The target was a VOC family protein from Paracoccaceae: MGIGAPPAPWAMLMAEMMVTDYPVSLGFWTDVLGFAIAFERPAQRLACLVHPDGAQVMIYQRDGDWETGPMEAPFGRGMVVQVYVTDVDAVAARVVAAGLPFYVEPREKWRDWGDRMGGQREFLVQDPDGYLVMVVERIGERPLEG

The starting antibody Fv (numbered sequentially along each chain, H: for heavy and L: for light, with target residues unprefixed) was: VH: EVQLQESGPSLVKPSQTLSLTCSVTGDSNTYKLWSWIRKFPGNKLEYMGYIFLNDITRYHPSLKSRISITRDTSKNQYYLQLNSVTTEDTATYYCARANLLYWGQGTSVTVSS VL: DIVLTQSPATLSVTPGDSVSLSCRASQSVLSLLHWYQQKSHESPRLLIKYATESASGIPSRFSGSGSGTDFTLSINSVETEDFGMYFCQQLLSFPYTFGGGTKLEIK

Modelled complex:
């Protein structure tokens, strides 16, 4: 039985991540990254999380289901979950406040998007199971150099 | 409640390895930084390094050829090894948790022949 | 490495005076700066966390201000137990460096 309401609209792509300690992971995604709980299924220890800046993800407690092979930390090897936010430095401050290191410290990057340069201020951090998250603030665009 | 206590030798000879233990009660959470810091004579503080999730470590660049931080989660202990010490490594050594809210009492180490 | 420069190196005051201690970072550390007090033969004691927030149990005469590169620890009406060393530390960029300290001593 669920508590709360689904996001409106639902994201058209949703990462649903298996976690080993649901309360700790929920604290990371809500208190540190700034997501809110849209709804929960308490019996399954599952939450749908929405960020005020638009991102949506789900987390659920490891219970023996959906394991496609032996599960060992760090989880999510080879994946990066990118979360776009309006104030990356505020999130970075909360990472430090939680006693966590950055995987990559806050930096400014300008990348070639084919028809223009896109600017981002970004950092990377790991969740309690090792999932790699890139938190990104877009800081503008500029022409390619001719 | 987190309590940290450093232990190890108070005297080490030059060129030897300094080995210290941090014993922790009240917290076994590896999703926090566990740090070593030292204070030199003359009151300079140096952040030496940390250990984190999945035994990820980071070390101060000036120490990274000589330092090792490890742990034994079954004993709730964190270890510092500093190789090839000189008299310049004489200091009080502290272990600390996370955003440095919890410090051990410190252990004084003298490096002399 | 981010260098933290504390000034003055020594501050001699009479109990009851109000003082300000400065910490300047070589580049922005946002508000990720702690202030510590250390008396002789004791572990460092956290006074101010994240530039402006008092740590638990810290007297109200201690306050912090600043952000970016310039930070101040203020002690309103210094008491005799306040004499000792004061350090700042930044927590944004590894290594998480400390300042060189300010010694607060009786005049």
């Amino acid at each position: 039985m669920g508590i709360g309401a689904p996001p409106a609209p639902w994201a058209m792509l949703m990462a649903e991540m298996m976690v080993t300690d649901y309360p700790v992971s929920l604290g990371f995604w809500t208190d540190v990254l700034g997501f809110a709980i849209a709804f929960e299924r308490p019996a399954q220890r599952l939450a749908c999380l929405v960020h005020p800046d638009g991102a949506q993800v789900m987390i659920y407690q490891r219970d023996g289901d959906w394991e496609t092979g032996p599960m060992e930390a760090p989880f999510g090897r080879g994946m990066v979950v990118q979360v776009y936010v309006t104030d990356v430095d505020a999130v970075a401050a909360r990472v430090v406040a939680a006693g966590l290191p950055f995987y990559v410290e806050p930096r400014e990057k300008w990348r070639d998007w084919g028809d223009r340069m896109g600017g981002q201020r970004e950092f990377l951090v790991q969740d309690p199971d090792g999932y790699l998250v890139m938190v990104v603030e877009r800081i503008g665009e500029r022409p390619l150099e001719g | 409640e987190v309590q940290l206590q450093e232990s190890g030798p108070s005297l080490v000879k030059p060129s030897q390895t300094l080995s210290l233990t941090c014993s922790v009660t009240g917290d076994s959470n590896t999703y926090k930084l566990w740090s070593w810091i030292r204070k030199f004579p003359g009151n300079k503080l140096e952040y030496m390094g940390y250990i984190f999730l999945n035994d990820i470590t980071r070390y101060h660049p000036s120490l990274k050829s000589r330092i090792s931080i490890t742990r034994d989660t079954s004993k709730n202990q964190y270890y510092l090894q500093l190789n090839s010490v000189t008299t310049e490594d004489t200091a009080t050594y502290y272990c600390a948790r996370a955003n440095l809210l919890y410090w051990g009492q410190g252990t004084s180490v003298t490096v002399s022949s | 490495d981010i260098v933290l420069t504390q000034s003055p190196a020594t501050l001699s005051v009479t109990p009851g005076d109000s003082v300000s201690l400065s910490c300047r970072a070589s580049q922005s550390v946002l508000s990720l700066l702690h202030w510590y007090q250390q008396k002789s033969h004791e572990s460092p004691r956290l006074l101010i966390k994240y530039a402006t927030e008092s740590a638990s149990g810290i007297p109200s005469r201690f306050s912090g201000s600043g952000s970016g590169t310039d930070f101040t620890l203020s002690i309103n009406s210094v008491e005799t137990e306040d004499f000792g060393m004061y350090f700042c530390q930044q927590l944004l960029s590894f290594p998480y460096t400390f300042g060189g300290g300010t010694k607060l001593e009786i005049k």

All structures and mutational effects here came from computational prediction, not measurement.

Round 1 tried H:Tyr31Phe + H:Tyr50Phe + L:Leu92Arg + L:Tyr96Glu. H:Tyr31 lay against Phe28, Leu100 and Gln126 through Pro128, hydrogen-bonding to the Gln126 backbone. H:Tyr50 rested on Pro101, which L:Tyr96 grazed, and L:Leu92 met Pro106. The set probably impaired binding severely, going by the prediction. No reliable pose emerged, so no single mutation could be blamed.

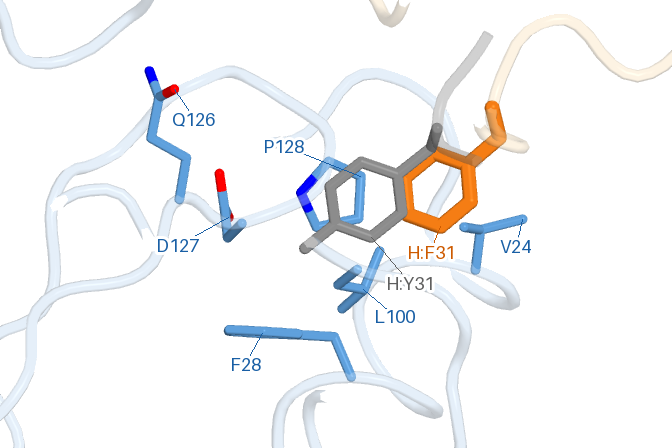
H:Tyr31Phe overlaid on the parent pose near Phe28 and Gln126, with the old side chain gray, the new orange and target residues blue. These views use one predicted model apiece and draw its polar contacts as dashes; some don't hold up in repeat predictions, and the text doesn't count them.

Round 2, H:Tyr50Gly + H:Ala98Leu, changed the ring on Pro101 and an alanine brushing Gly99. It amounted to a major downgrade in predicted binding. The placement became uncertain, perhaps through lost packing or crowding near Gly99.

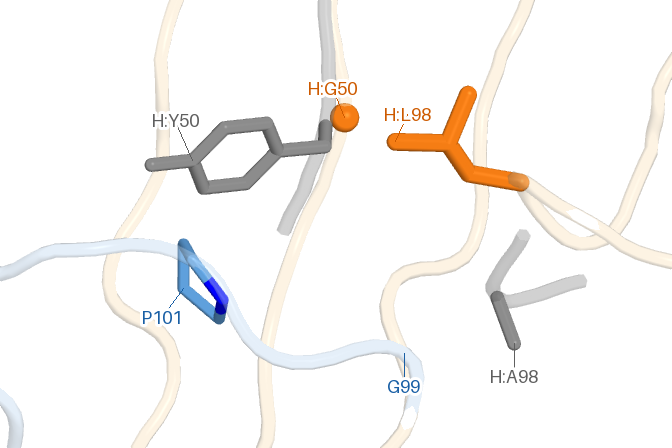
H:Tyr50Gly + H:Ala98Leu overlaid on the parent pose beside Gly99 and Pro101.

Round 3, H:Tyr31Trp + L:Leu91Trp, enlarged the tyrosine bonded to Gln126 and a leucine just reaching Val96. Modelled with the target, the variant seemed a far weaker binder. It found no convincing pose, possibly because one or both indoles lacked room.

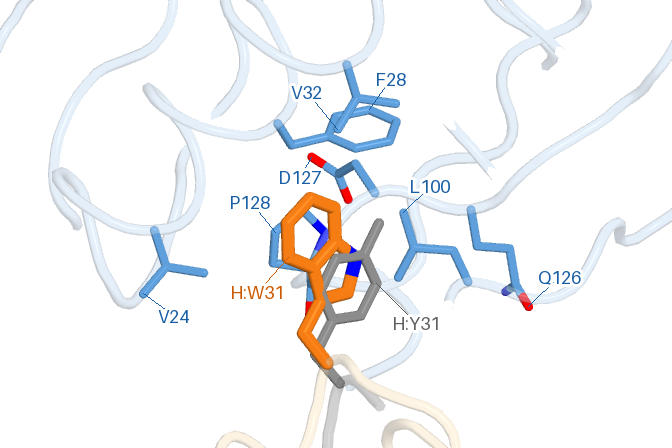
H:Tyr31Trp among Phe28, Leu100 and Gln126.

Round 4, H:Tyr50Met + L:Leu32Asp, replaced the ring on Pro101 and a leucine against the helical Ala93 and Val96. The modelling suggested much looser binding. No dependable contacts remained to inspect, but a carboxylate would plausibly suit that nonpolar patch poorly.

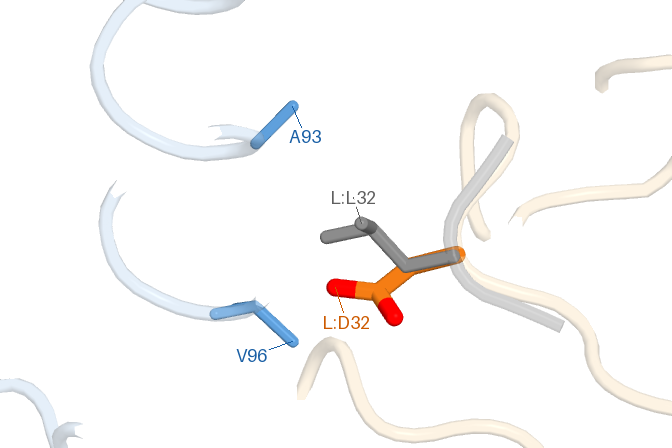
L:Leu32Asp overlaid on the parent pose beside Ala93 and Val96.

Round 5 combined H:Lys32Arg + H:Leu33Ala + H:Asn54Phe + L:Ser93Lys. H:Lys32 bonded to the Ala98 backbone, H:Leu33 met Gly99 and Pro101, H:Asn54 skimmed Ala73 and Pro74, and L:Ser93 bonded to Glu105. Once these were made, the predicted interaction strengthened, and the variant became the parent sequence. H:Phe54 covered Ala73, Pro74, Asp129 and Gly130, and H:Asn99 settled against Gly99. H:Arg32 and H:Ala33 kept their predecessors' contacts, while L:Lys93 only grazed Glu105. Surface buried by the new ring was a likely contributor, though it was not tested alone.

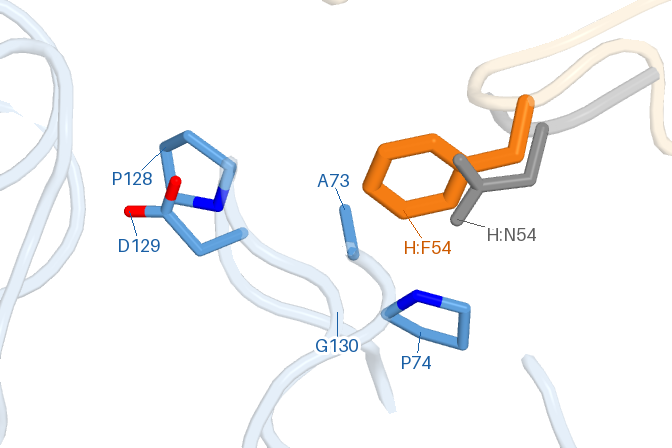
H:Asn54Phe with Ala73, Pro74, Asp129 and Gly130.

Round 6 tried H:Phe52Thr + H:Phe54Leu + H:Arg58Gln + L:Leu32Val. These replaced, respectively, a ring on Leu100 and Pro101, the newly added ring, a salt bridge to Glu105 and the leucine on Ala93 and Val96. In computed binding, this was a long step backward from the parent sequence. The complex was poorly defined, perhaps because several contacts were trimmed together.

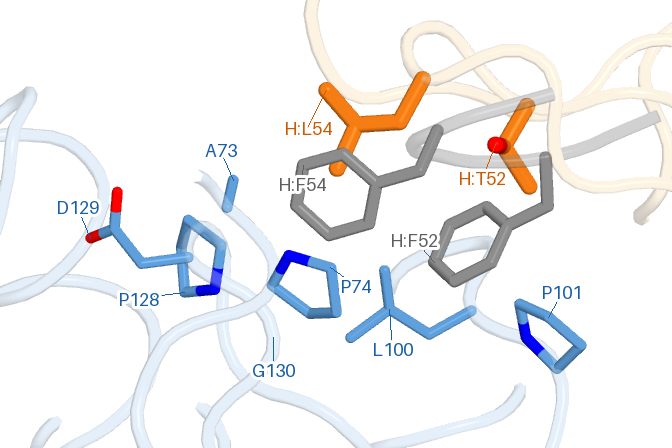
H:Phe52Thr + H:Phe54Leu overlaid on the parent pose near Pro74, Leu100 and Pro101.

Round 7, H:Phe52Met + H:Ile56Asn + L:Leu30His + L:Lys93Asn, altered the ring on Leu100 and Pro101, a slight Gln126 contact, packing against Asp89 and a slight Glu105 contact. The prediction was that binding probably suffered badly. Without a trustworthy pose, the cause stayed open.

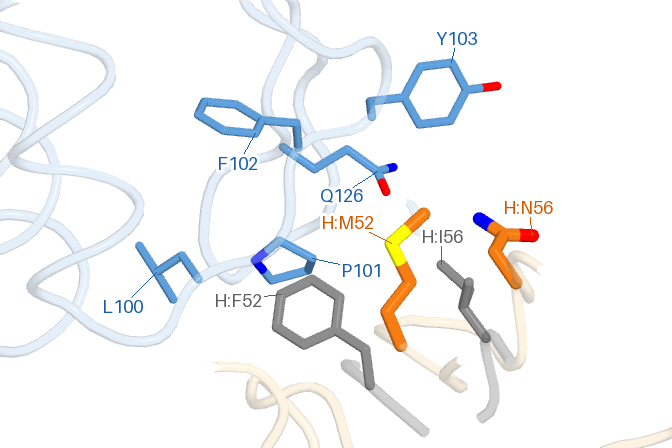
H:Phe52Met + H:Ile56Asn near Leu100, Pro101 and Gln126.

Round 8, H:Tyr31Met + H:Tyr50Phe + H:Arg58Trp + L:Tyr96His, changed the tyrosine bonded to Gln126, both tyrosines by Pro101 and the arginine paired with Glu105. It was best read as a steep downgrade in expected binding. No clear pose formed, and removing both a hydroxyl donor at Gln126 and a charge partner for Glu105 may have contributed.

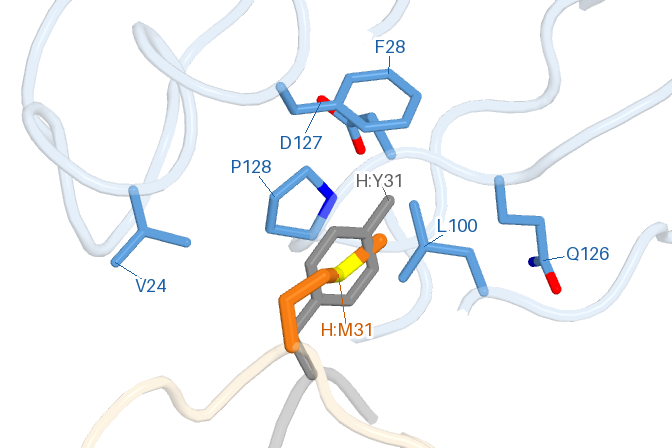
H:Tyr31Met among Phe28, Leu100 and Gln126.

Round 9, H:Phe54Arg + H:Arg58Lys, exchanged the ring spanning the Pro74 and Asp129 loops and the partner of Glu105. In the modelled complex, this variant appeared a weaker binder. H:Lys58 kept the salt bridge and L:Tyr50 gained Val96, but H:Arg54 held only Ala73 and Pro74. Losing Asp129 and Gly130 hinted that a flat ring fitted there better.

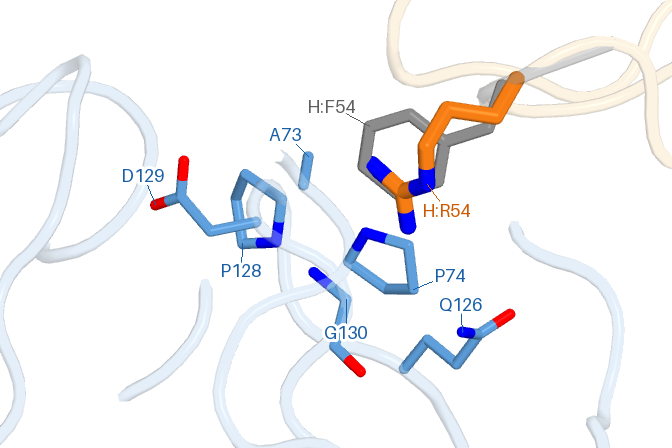
H:Phe54Arg with Ala73, Pro74, Asp129 and Gly130.

Round 10, H:Ile56Asn + H:Ala98Ser, changed an isoleucine grazing Gln126 and an alanine by then without steady contact. The modelled complex suggested tighter binding, and both mutations entered the parent sequence. H:Asn56 made no lasting contact, whereas H:Ser98 hydrogen-bonded to the Gly99 backbone. Adding that bond with so little bulk might explain the pair's gain.

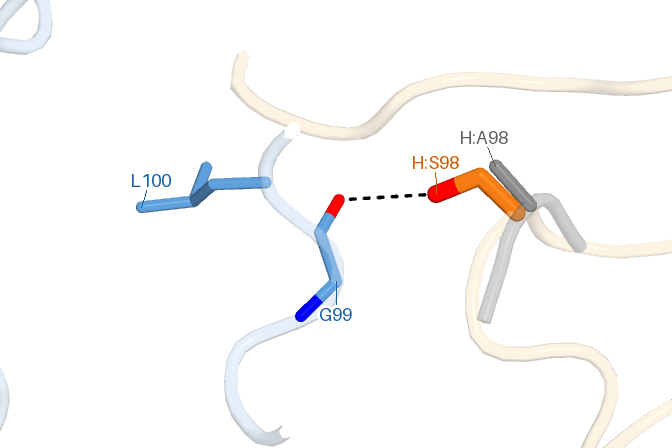
H:Ala98Ser beside Gly99 and Leu100.

Round 11, H:Tyr50Gly + L:Leu92Val, shortened the side chains on Pro101 and Pro106. With both in place, the computed interaction was badly undermined. The pose was unresolved, plausibly because both prolines lost nonpolar cover.

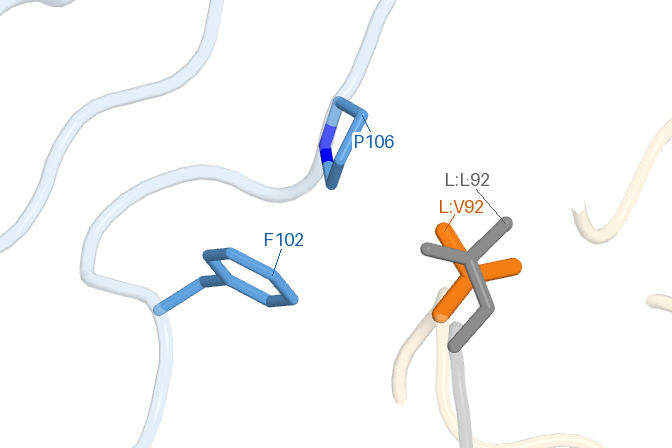
L:Leu92Val beside Phe102 and Pro106.

Round 12, H:Tyr31Gly + L:Lys93Gly, removed the tyrosine among Phe28, Leu100 and Gln126 and a lysine now resting on Glu105. For predicted binding, it was a step back. H:Gly31 merely brushed Leu100, L:Gly93 scarcely reached Glu105, and the L:Phe94 backbone lost its bond to that glutamate. The glycines presumably left both sites underfilled.

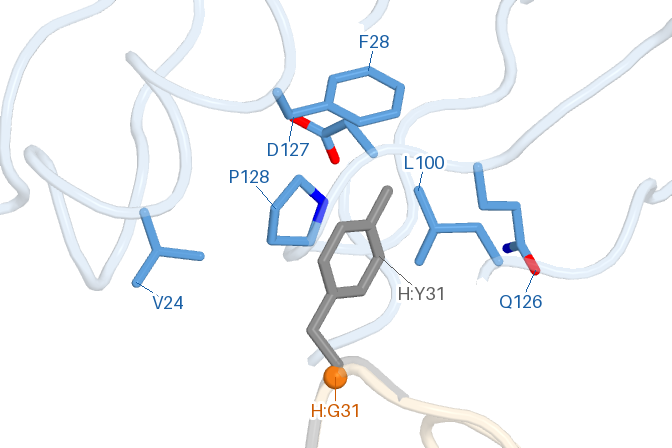
H:Tyr31Gly among Phe28, Leu100 and Gln126.

Round 13, H:Phe52Trp + L:Leu32Gly, enlarged the ring on Leu100 and Pro101 and removed the leucine on Ala93 and Val96. The pair probably impaired binding, as modelled. H:Trp52 kept both partners, but L:Gly32 only grazed Val96. Although L:Tyr50 gained contacts with Val96 and Ala97, H:Asn99 lost its Ala97 bond and H:Tyr31 its Gln126 packing, suggesting a shifted fit.

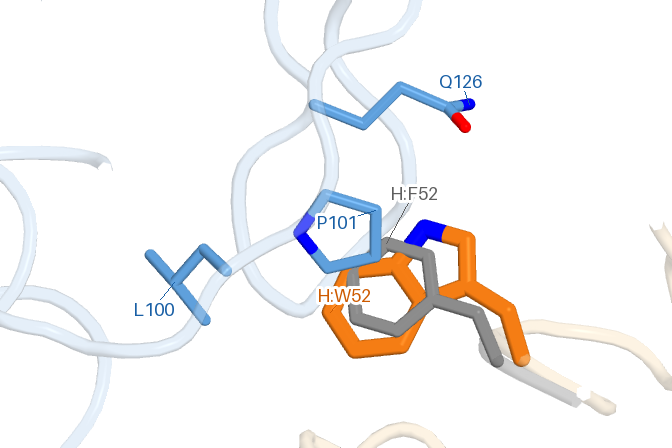
H:Phe52Trp with Leu100, Pro101 and Gln126.

Round 14, L:Ala55Glu + L:Lys93Tyr, changed an alanine with no stable target contact and the lysine on Glu105. This counted as an upgrade to predicted binding and became the parent sequence. L:Tyr93 lay against Glu105 and hydrogen-bonded to the Pro106 backbone, while L:Leu92 gained Phe102. The tyrosine offered the likelier explanation, since L:Glu55 made no steady contact, but an indirect effect remained possible.

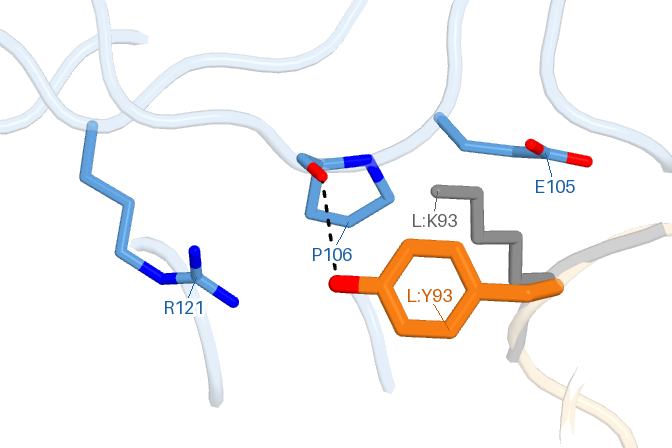
L:Lys93Tyr with Glu105, Pro106 and Arg121.

Round 15, H:Tyr31Phe + L:Tyr93Trp, replaced the tyrosines bonded to the Gln126 and Pro106 backbones. The modelled variant looked a weaker binder. Both rings kept much of the packing, but both bonds vanished, as did that from H:Ser98 to Gly99. Aromatic bulk apparently could not substitute for one or both hydroxyls.

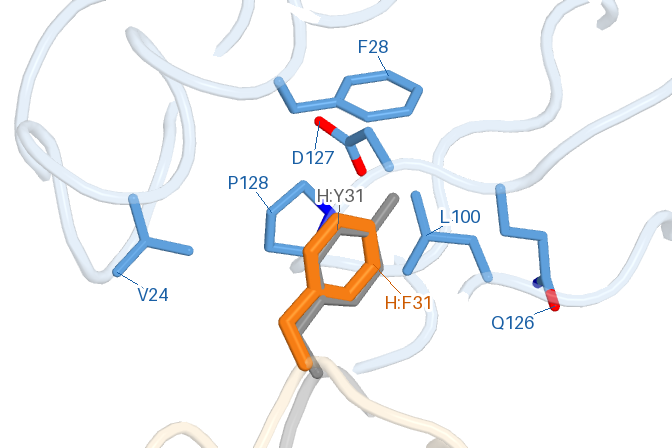
H:Tyr31Phe among Val24, Phe28 and Gln126.

Round 16, H:Tyr31Val + H:Ala33Glu + H:Arg58Gln + L:Tyr50Arg, altered residues contacting the Gln126 site, Pro101, Glu105 and Ala97, respectively. The modelling pointed to drastically looser binding. No credible pose survived, and new charges beside nonpolar Pro101 and Ala97 may have compounded the other changes.

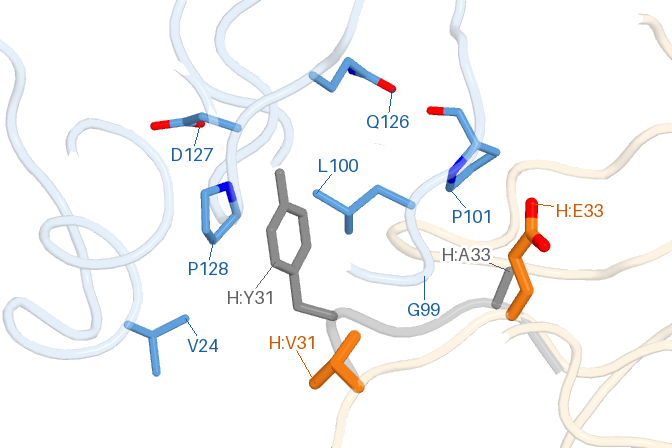
H:Tyr31Val + H:Ala33Glu near Leu100, Pro101 and Gln126.

Round 17, H:Arg32Lys + L:Tyr96Arg, changed an arginine now only skimming Ala98 and Gly99 and the tyrosine grazing Pro101. Once they were made, the predicted interaction was roughly preserved, and the parent sequence stayed unchanged. H:Lys32 packed against Ala98 and Gly99, L:Arg96 had no steady contact, and L:Tyr93 lost its Pro106 bond, so gains and losses may have cancelled.

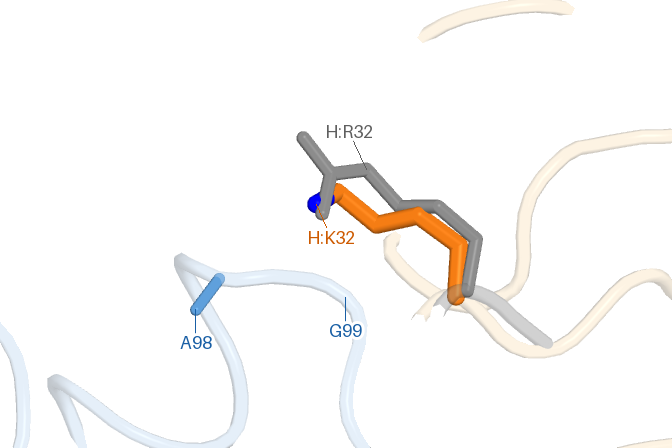
H:Arg32Lys beside Ala98 and Gly99.

The best design came from round 14 and was predicted to bind far better than the start. It carried H:Lys32Arg + H:Leu33Ala + H:Asn54Phe + H:Ile56Asn + H:Ala98Ser + L:Ala55Glu + L:Ser93Tyr: VH: EVQLQESGPSLVKPSQTLSLTCSVTGDSNTYRAWSWIRKFPGNKLEYMGYIFLFDNTRYHPSLKSRISITRDTSKNQYYLQLNSVTTEDTATYYCARSNLLYWGQGTSVTVSS VL: DIVLTQSPATLSVTPGDSVSLSCRASQSVLSLLHWYQQKSHESPRLLIKYATESESGIPSRFSGSGSGTDFTLSINSVETEDFGMYFCQQLLYFPYTFGGGTKLEIK

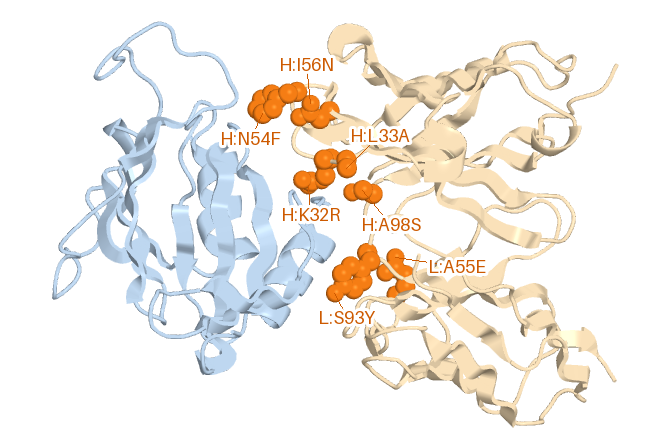
The final complex, with the target pale blue, the binder pale orange and side chains differing from the start as orange spheres.

The predictions favored a binder that covered the target's nonpolar patches while hydrogen-bonding to its exposed backbone. That meant rings at H:50 and H:52 over Pro101, phenylalanine at H:54 across the Pro74 and Asp129 loops, leucine at L:32 on Ala93 and Val96, and leucine at L:92 on Phe102 and Pro106. The favored backbone bonds came from tyrosines at H:31 and L:93, a small serine at H:98 and asparagine at H:99, while a positive side chain at H:58 paired with Glu105. Because mutations always came in groups, the warnings for individual positions remained inferences. The predictions disfavored variants that replaced H:Tyr31, H:Tyr50 or H:Phe52, shrank L:Leu32, or put a charge at L:32, H:33 or H:54.